# Shaping a minibinder against a NifU C-terminal domain-containing protein

The target is the NIF system FeS cluster assembly NifU C-terminal domain-containing protein from Eubacteriales.

Target sequence: MLDRIEEVLEDKVRPNLALHGGNIRSLDCKDGVYRFQLTGQCAGCPSAMLTTENLIRSALLESIPELKDVVLVGGVSQELLDQAKAILRGERPCGSE

Starting binder: SNMNDIARDFVKVLRGIVNGALTKEEGRKGLQRVVRAVDATDNPELKDLKQELLIQEPRLKEKYSAEIFEGLN

Predicted starting complex, target first:
């Protein structure tokens, strides 16, 4: 599955991303859901990321009928995720989890 | 990024509830706002945060207030 996805990315996606100094990194494809990250100049620019995500979604879903969805992963700080989970679970993990 | 802004707001609301800095009304509106923002995305890391909130909700209702956790659906 990932080999087919990478082939479509090379043909239809990466030339456009390269014009803007960006690239894409594949993470996995599980149960028909492809997960990826954006790298380079496009990573961290929300408007460029939304446009790029839509391009990737359209190109992959049209080319690979087995694919159910695509998901842009990342853009959320692990530190922020850890802080929120710590508060939800009890606030003060200092010394004793 | 927009996803980090959602996560940051989530942390801010949770801290405000726990520290007593938010009224019950402010906490309720804040939680509803961040949950709606998470639901409007397909980000699995943020959806995981929402799942954790729902798992911890019975304990949090008892410790802080049931009013704060109304209307999360």
């Amino acid at each position: 599955m990932l080999d087919r996805i990478e082939e479509v990315l090379e043909d239809k996606v990466r030339p456009n991303l390269a014009l803007h100094g960006g690239n894409i990194r594949s993470l996995d494809c599980k149960d028909g859901v492809y997960r990826f990250q954006l790298t380079g100049q496009c990573a961290g620019c929300p408007s460029a990321m939304l446009t790029t995500e839509n391009l990737i979604r359209s190109a992959l879903l049209e080319s690979i009928p087995e694919l159910k969805d695509v998901v842009l992963v990342g853009g959320v700080s692990q530190e922020l995720l850890d802080q929120a989970k710590a508060i939800l679970r009890g606030e003060r993990p200092c010394g004793s989890e | 990024s927009n996803m980090n802004d959602i996560a940051r707001d989530f942390v801010k609301v949770l801290r405000g509830i726990v520290n007593g800095a938010l009224t019950k009304e402010e906490g309720r509106k804040g939680l509803q706002r961040v949950v709606r923002a998470v639901d409007a995305t397909d980000n699995p890391e943020l959806k995981d945060l929402k799942q954790e909130l729902l798992i911890q909700e019975p304990r949090l209702k008892e410790k802080y207030s049931a009013e704060i956790f109304e209307g999360l659906n």

All structures and binding outcomes here are computed predictions, not laboratory measurements.

## Helix 3 and target L88

Step 1. After L60I, the binder shows parity in predicted affinity with the parent sequence, meaning the best design so far. Binder L60, on helix 3, only grazes target L88, and isoleucine does the same. The mutation is not kept.

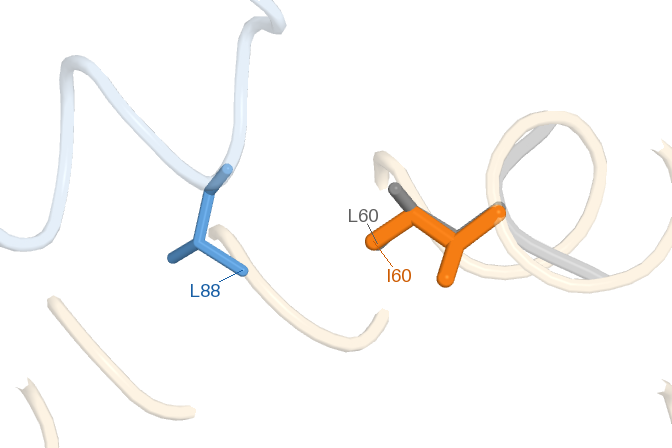
L60I beside target L88, with the old binder laid onto the new pose; the old side chain is gray, the new one orange and the target blue. Only one of the repeated predictions is pictured each time, with dashes for its possible hydrogen bonds; the text follows the consensus of the predictions, so the two can differ.

Step 2. Against the parent sequence, the R59L variant ties on predicted affinity. Binder R59 donates a hydrogen bond to the backbone of target L88, whereas leucine cannot and finds no lasting contact. The tie suggests that this bond contributes little, and R59 stays.

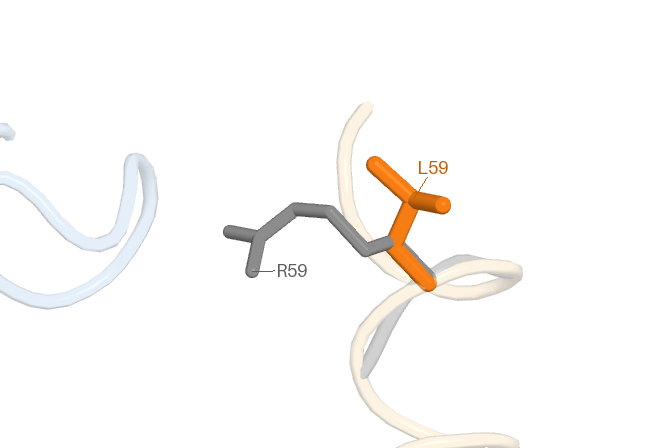
R59L, with the old binder laid onto the new pose and no target residue near enough to draw.

## Position 45 and contacts along both helices

Step 3. If we introduce E45F, we see tighter predicted binding. Binder E45, on helix 3, rests against target V76 and L81, greasy company for a charged group. Phenylalanine keeps those contacts and also reaches target P46, M49, L50, L72 and G75. Nearby, binder P44 now meets target G44 and M49, and binder D48 meets target P46. The ring appears to fill a hydrophobic pocket, and E45F joins the parent sequence.

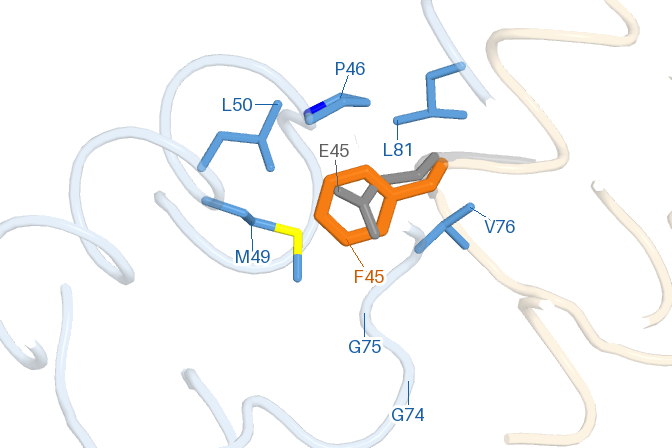
E45F among target P46, M49, L50, V76 and L81, with the old binder laid onto the new pose.

Step 4. The predicted effect of V11L/L60I is neutral for binding. On helix 1, binder L11 touches target Q83 and A84 just as valine does, while binder I60 still skims target L88. The larger residue at 11 gains no partner, and binder R15 loses contact with target I87. Neither mutation is kept.

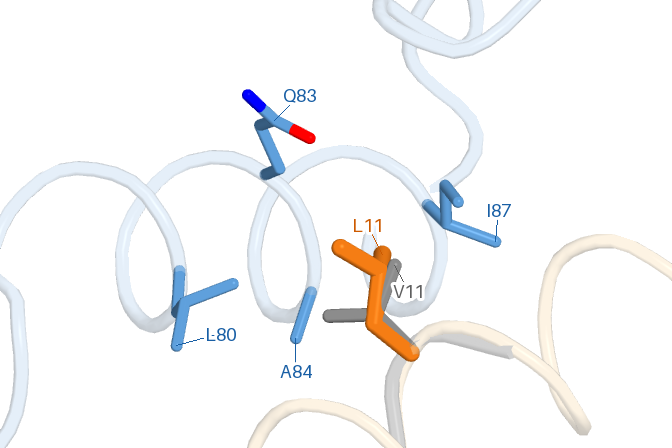
V11L beside target L80, Q83, A84 and I87.

Step 5. After F45L/R59H, the binder shows a loss in predicted affinity. Binder L45 reaches only target V76 and L81, and the contacts gained by binder P44 and D48 disappear. Binder H59 gives up the hydrogen bond to target L88. Since that bond seems dispensable in step 2, the missing ring is the likelier cause. The parent sequence stands.

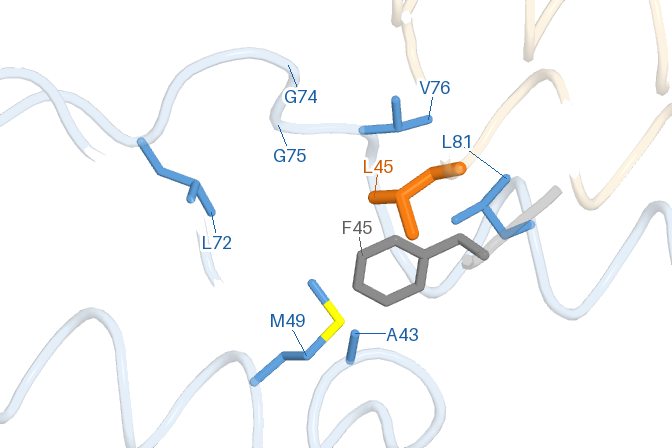
F45L among target M49, L72, G75, V76 and L81.

Step 6. The R59K/L60V variant ties with the parent sequence on modelled affinity. Binder K59 bonds to the backbone of target R89 instead of L88, binder V60 remains at the fringe of target L88, and binder E52 stops packing against target R89. This end of helix 3 seems tolerant of conservative changes, but neither is carried forward.

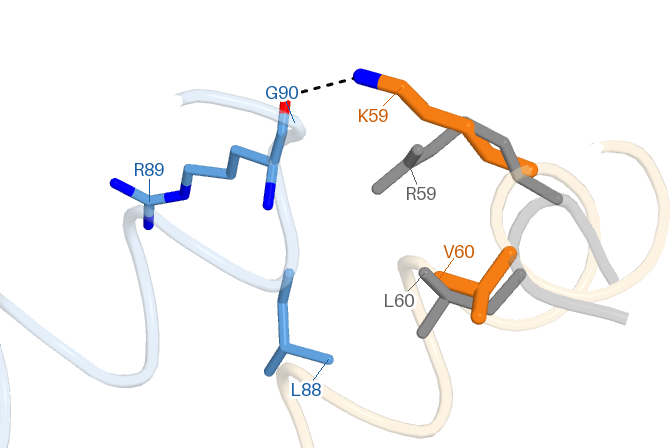
R59K/L60V near target L88, R89 and G90.

## The surface facing target L80 to R89

Step 7. If we introduce P44M/L49F, we see much looser predicted binding. In the parent sequence, binder P44 lies against target G44 and M49, and binder L49 against target L81, A84 and K85. The variant has no reliable placement, so its contacts cannot be read. Crowding by the ring or loss of proline's rigidity could be responsible, and both mutations are dropped.

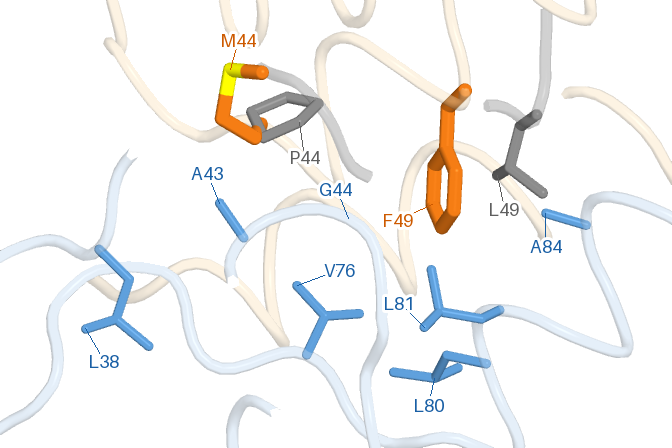
P44M/L49F with target A43, G44, V76, L81 and A84.

Step 8. The predicted effect of N4S is unfavorable for binding. Binder N4, on helix 1, bonds to the backbone of target S77 and leans on target L80. The shorter serine keeps the bond but loses the packing. Binder F45 also loses target L72 and G75, and binder D48 loses target P46, suggesting a shift in how the binder sits. The parent sequence is unchanged.

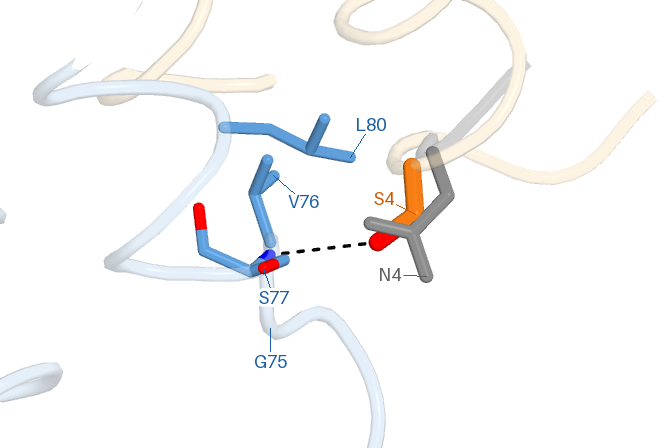
N4S beside target G75, V76, S77 and L80.

Step 9. After R8Y/Q56P, the binder shows a large loss in predicted affinity. Binder R8 originally touches target L80, and binder Q56 touches target L88 and R89; the variant's position is too uncertain to interpret. Proline lacks a backbone amide hydrogen and may disrupt helix 3, although the tyrosine could also contribute. Both are discarded.

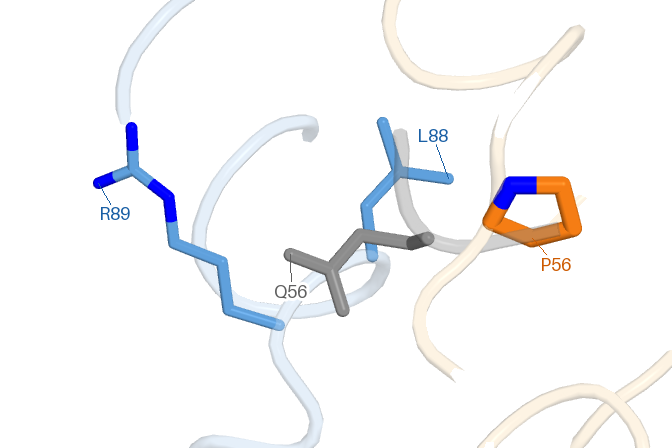
Q56P near target L88 and R89, with the variant laid onto the parent's pose.

Step 10. Against the parent sequence, the L49A/L60Y variant loses on predicted affinity and is set aside. No dependable bound arrangement emerges. Alanine removes most of the side chain that binder L49 presents to target L81, A84 and K85, while tyrosine adds bulk where binder L60 brushes target L88. A cavity at 49 is a plausible cause, but the pair does not isolate it.

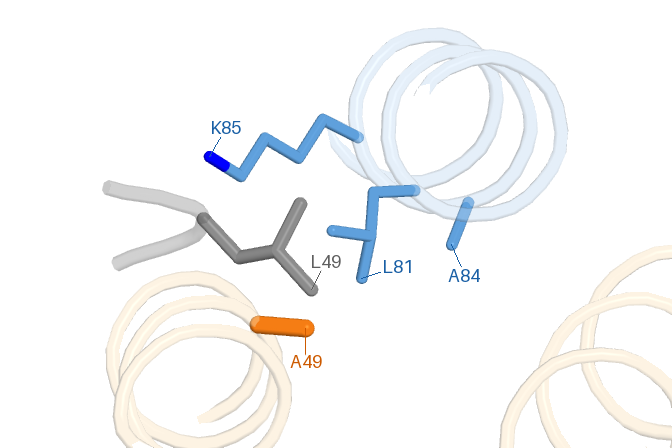
L49A facing target L81, A84 and K85.

Step 11. With L49F/Q56M, we see much looser predicted binding. The binder cannot be placed with confidence, leaving unknown what replaces the contacts of binder L49 around target A84 and of binder Q56 with target L88 and R89. L49F is shared with step 7, which suggests that a ring is too bulky here, though neither step tests it alone. The parent sequence stays.

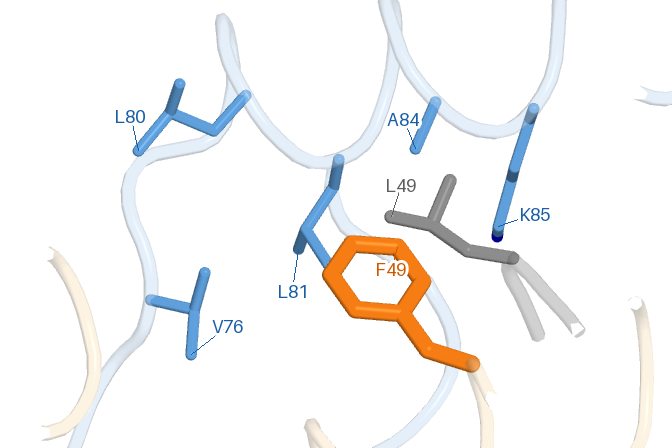
L49F among target V76, L80, L81, A84 and K85.

## The hydrophobic pocket and the middle of helix 3

Step 12. R15Y/F45Y is computed to be unfavorable for binding. Binder Y15 keeps arginine's contact with target I87, adds target P93, and trades a hydrogen bond to target Q83 for one to the backbone of target G95. Binder Y45 retains only target M49, V76 and L81, and binder P44 loses target G44. The pocket may accommodate a hydroxyl poorly, though R15Y may share the blame. Neither is kept.

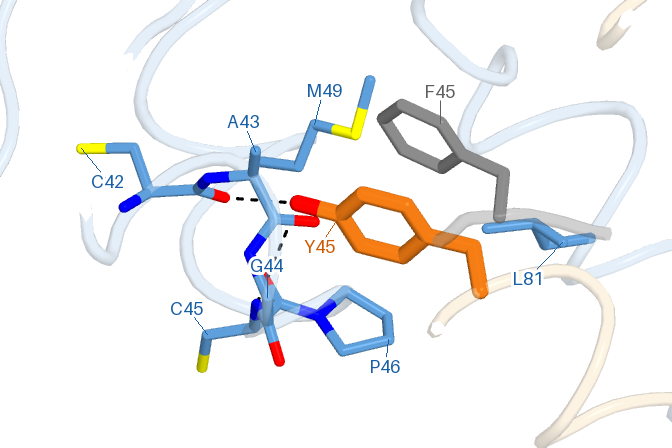
F45Y near target G44, P46, M49 and L81.

Step 13. After F45N/R59K, predicted affinity falls below that of the parent sequence. Binder N45 touches only target P46, V76 and L81, while binder K59 again bonds to the backbone of target R89. R59K is tolerated in step 6, so the loss probably comes from putting a small polar amide in a hydrophobic pocket. Both mutations are dropped.

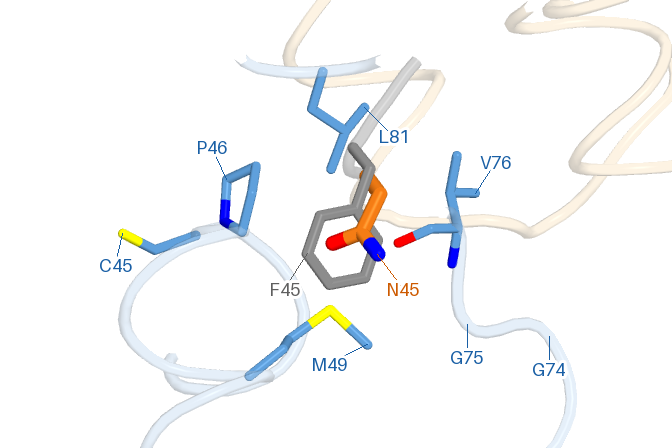
F45N among target P46, M49, V76 and L81.

Step 14. Against the parent sequence, the L49I/L53F variant wins on predicted affinity by a wide margin. Binder I49 keeps target L81 and A84 but releases K85, and binder F53 lies against target L88 as leucine does. Elsewhere, binder A7, P44 and E52 gain target V76, P46 and K85 respectively, while binder L14 loses target A84.

Isoleucine changes shape without adding volume, and phenylalanine offers a broader nonpolar face, so together they may seat helix 3 more snugly. Neither can be credited alone, and both enter the parent sequence.

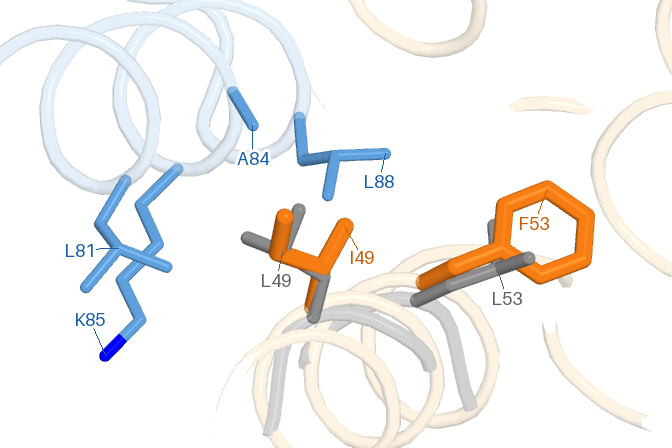
L49I/L53F against target L81, A84, K85 and L88.

Step 15. If we introduce D48F, we see much looser predicted binding. Binder D48 touches target P46 and forms a salt bridge with target K85. The variant yields no trustworthy complex, but phenylalanine cannot pair with a lysine as an acid does. The acid-to-ring swap that suits position 45 probably removes a useful charge here, so D48 stays.

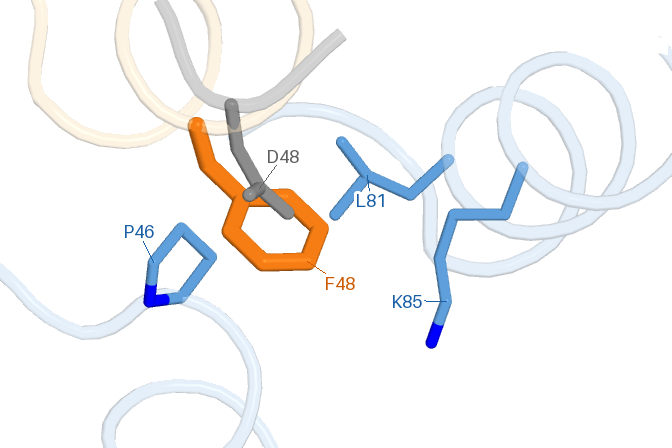
D48F beside target P46, L81 and K85.

Step 16. The predicted effect of F45A/I49V is strongly unfavorable for binding. Of the whole pocket, binder A45 reaches only target L81, and binder V49 merely skims target L81, A84, K85 and L88. Binder L14 regains target A84, while binder A7 loses target V76. Shrinking both side chains probably leaves the interface underfilled, and neither change is kept.

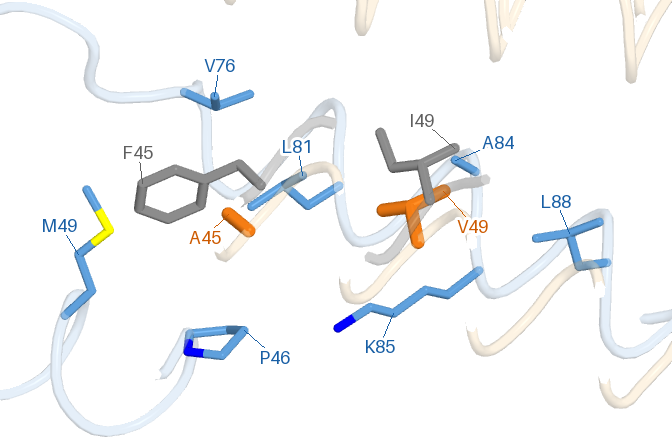
F45A/I49V with target P46, M49, V76, L81 and A84.

Step 17. After F45W, the binder shows a large loss in predicted affinity. Where binder F45 nestles between target M49, V76, L81 and their neighbours, the tryptophan variant finds no convincing fit. Its double ring may exceed the room available, so F45 remains.

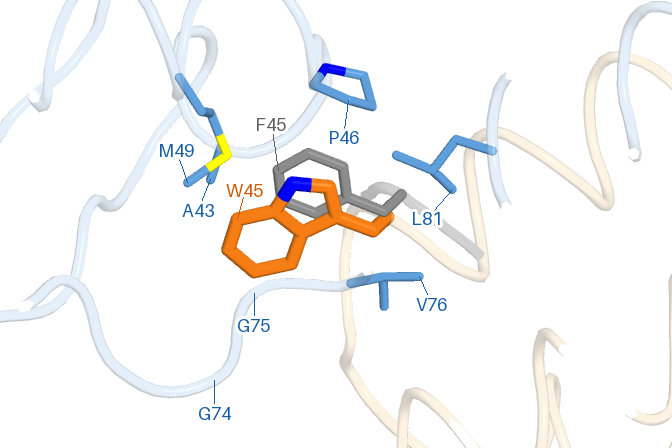
F45W among target P46, M49, G75, V76 and L81.

## Polar contacts on helices 1 and 3

Step 18. Against the parent sequence, the N4S/V11S variant wins on predicted affinity. Binder S4 bonds to the backbone of target G75, replacing asparagine's contacts with target S77 and L80. Binder S11 exchanges valine's packing against target Q83 and A84 for a hydrogen bond to the A84 backbone. Binder A7 loses target V76 and L80, and binder L46 loses target V76.

Small hydroxyl side chains may let helix 1 settle against the target's backbone. N4S alone is unfavorable in step 8, but the parent sequence has since changed, so the gain cannot be assigned to V11S alone. Both mutations are carried forward.

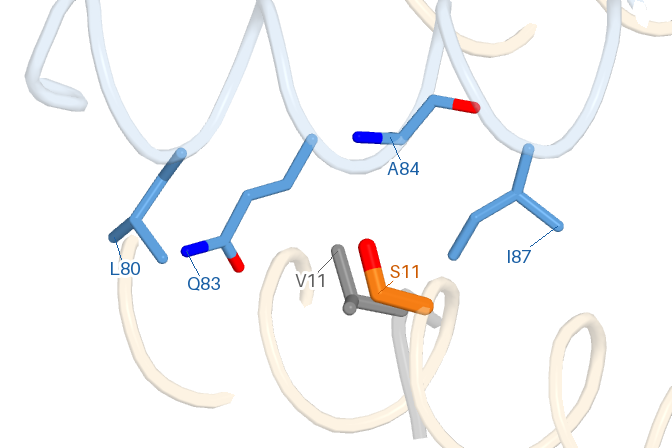
V11S beside target L80, Q83, A84 and I87.

Step 19. If we introduce E52R, we see much looser predicted binding. Binder E52 lies against target K85, L88 and R89 and forms a salt bridge with R89. The variant cannot be positioned reliably, but reversing the charge likely turns attraction into repulsion beside these basic residues. E52 stays.

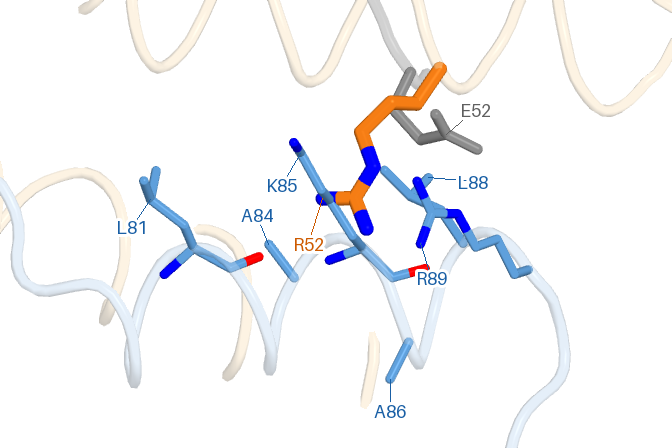
E52R near target K85, L88 and R89, with the variant laid onto the parent's pose.

## The whole interface

The best design carries N4S/V11S/E45F/L49I/L53F. It is predicted to bind far better than the starting binder, and its interface is modelled with confidence.

Final binder: SNMSDIARDFSKVLRGIVNGALTKEEGRKGLQRVVRAVDATDNPFLKDIKQEFLIQEPRLKEKYSAEIFEGLN

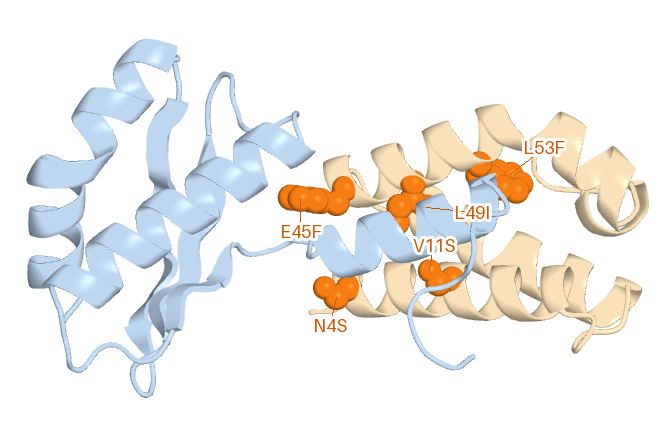
The final complex, with the target pale blue, the binder pale orange and the side chains that differ from the start as orange spheres.

The predictions favor a closely fitted hydrophobic core on binder helix 3. Its clearest element is phenylalanine at 45, in the pocket lined by target P46, M49, L50, L72, G75, V76 and L81. Isoleucine at 49 and phenylalanine at 53 are favored as a pair, covering target L81, A84 and L88. Beside this core, the predictions favor acids at binder 48 and 52, opposite target K85 and R89.

On binder helix 1, serines at 4 and 11 are favored together in this background, both bonding to the target's backbone, while binder L14 covers target I87 and L88. Binder positions 59 and 60 accept several substitutions without predicted gain.

The predictions argue against smaller, more polar or larger residues at binder 45, and against replacing the acids at 48 and 52 with a ring or a positive charge. Less certainly, because these mutations come only in pairs, they also disfavor a ring or a shortened side chain at 49 and a proline at 56.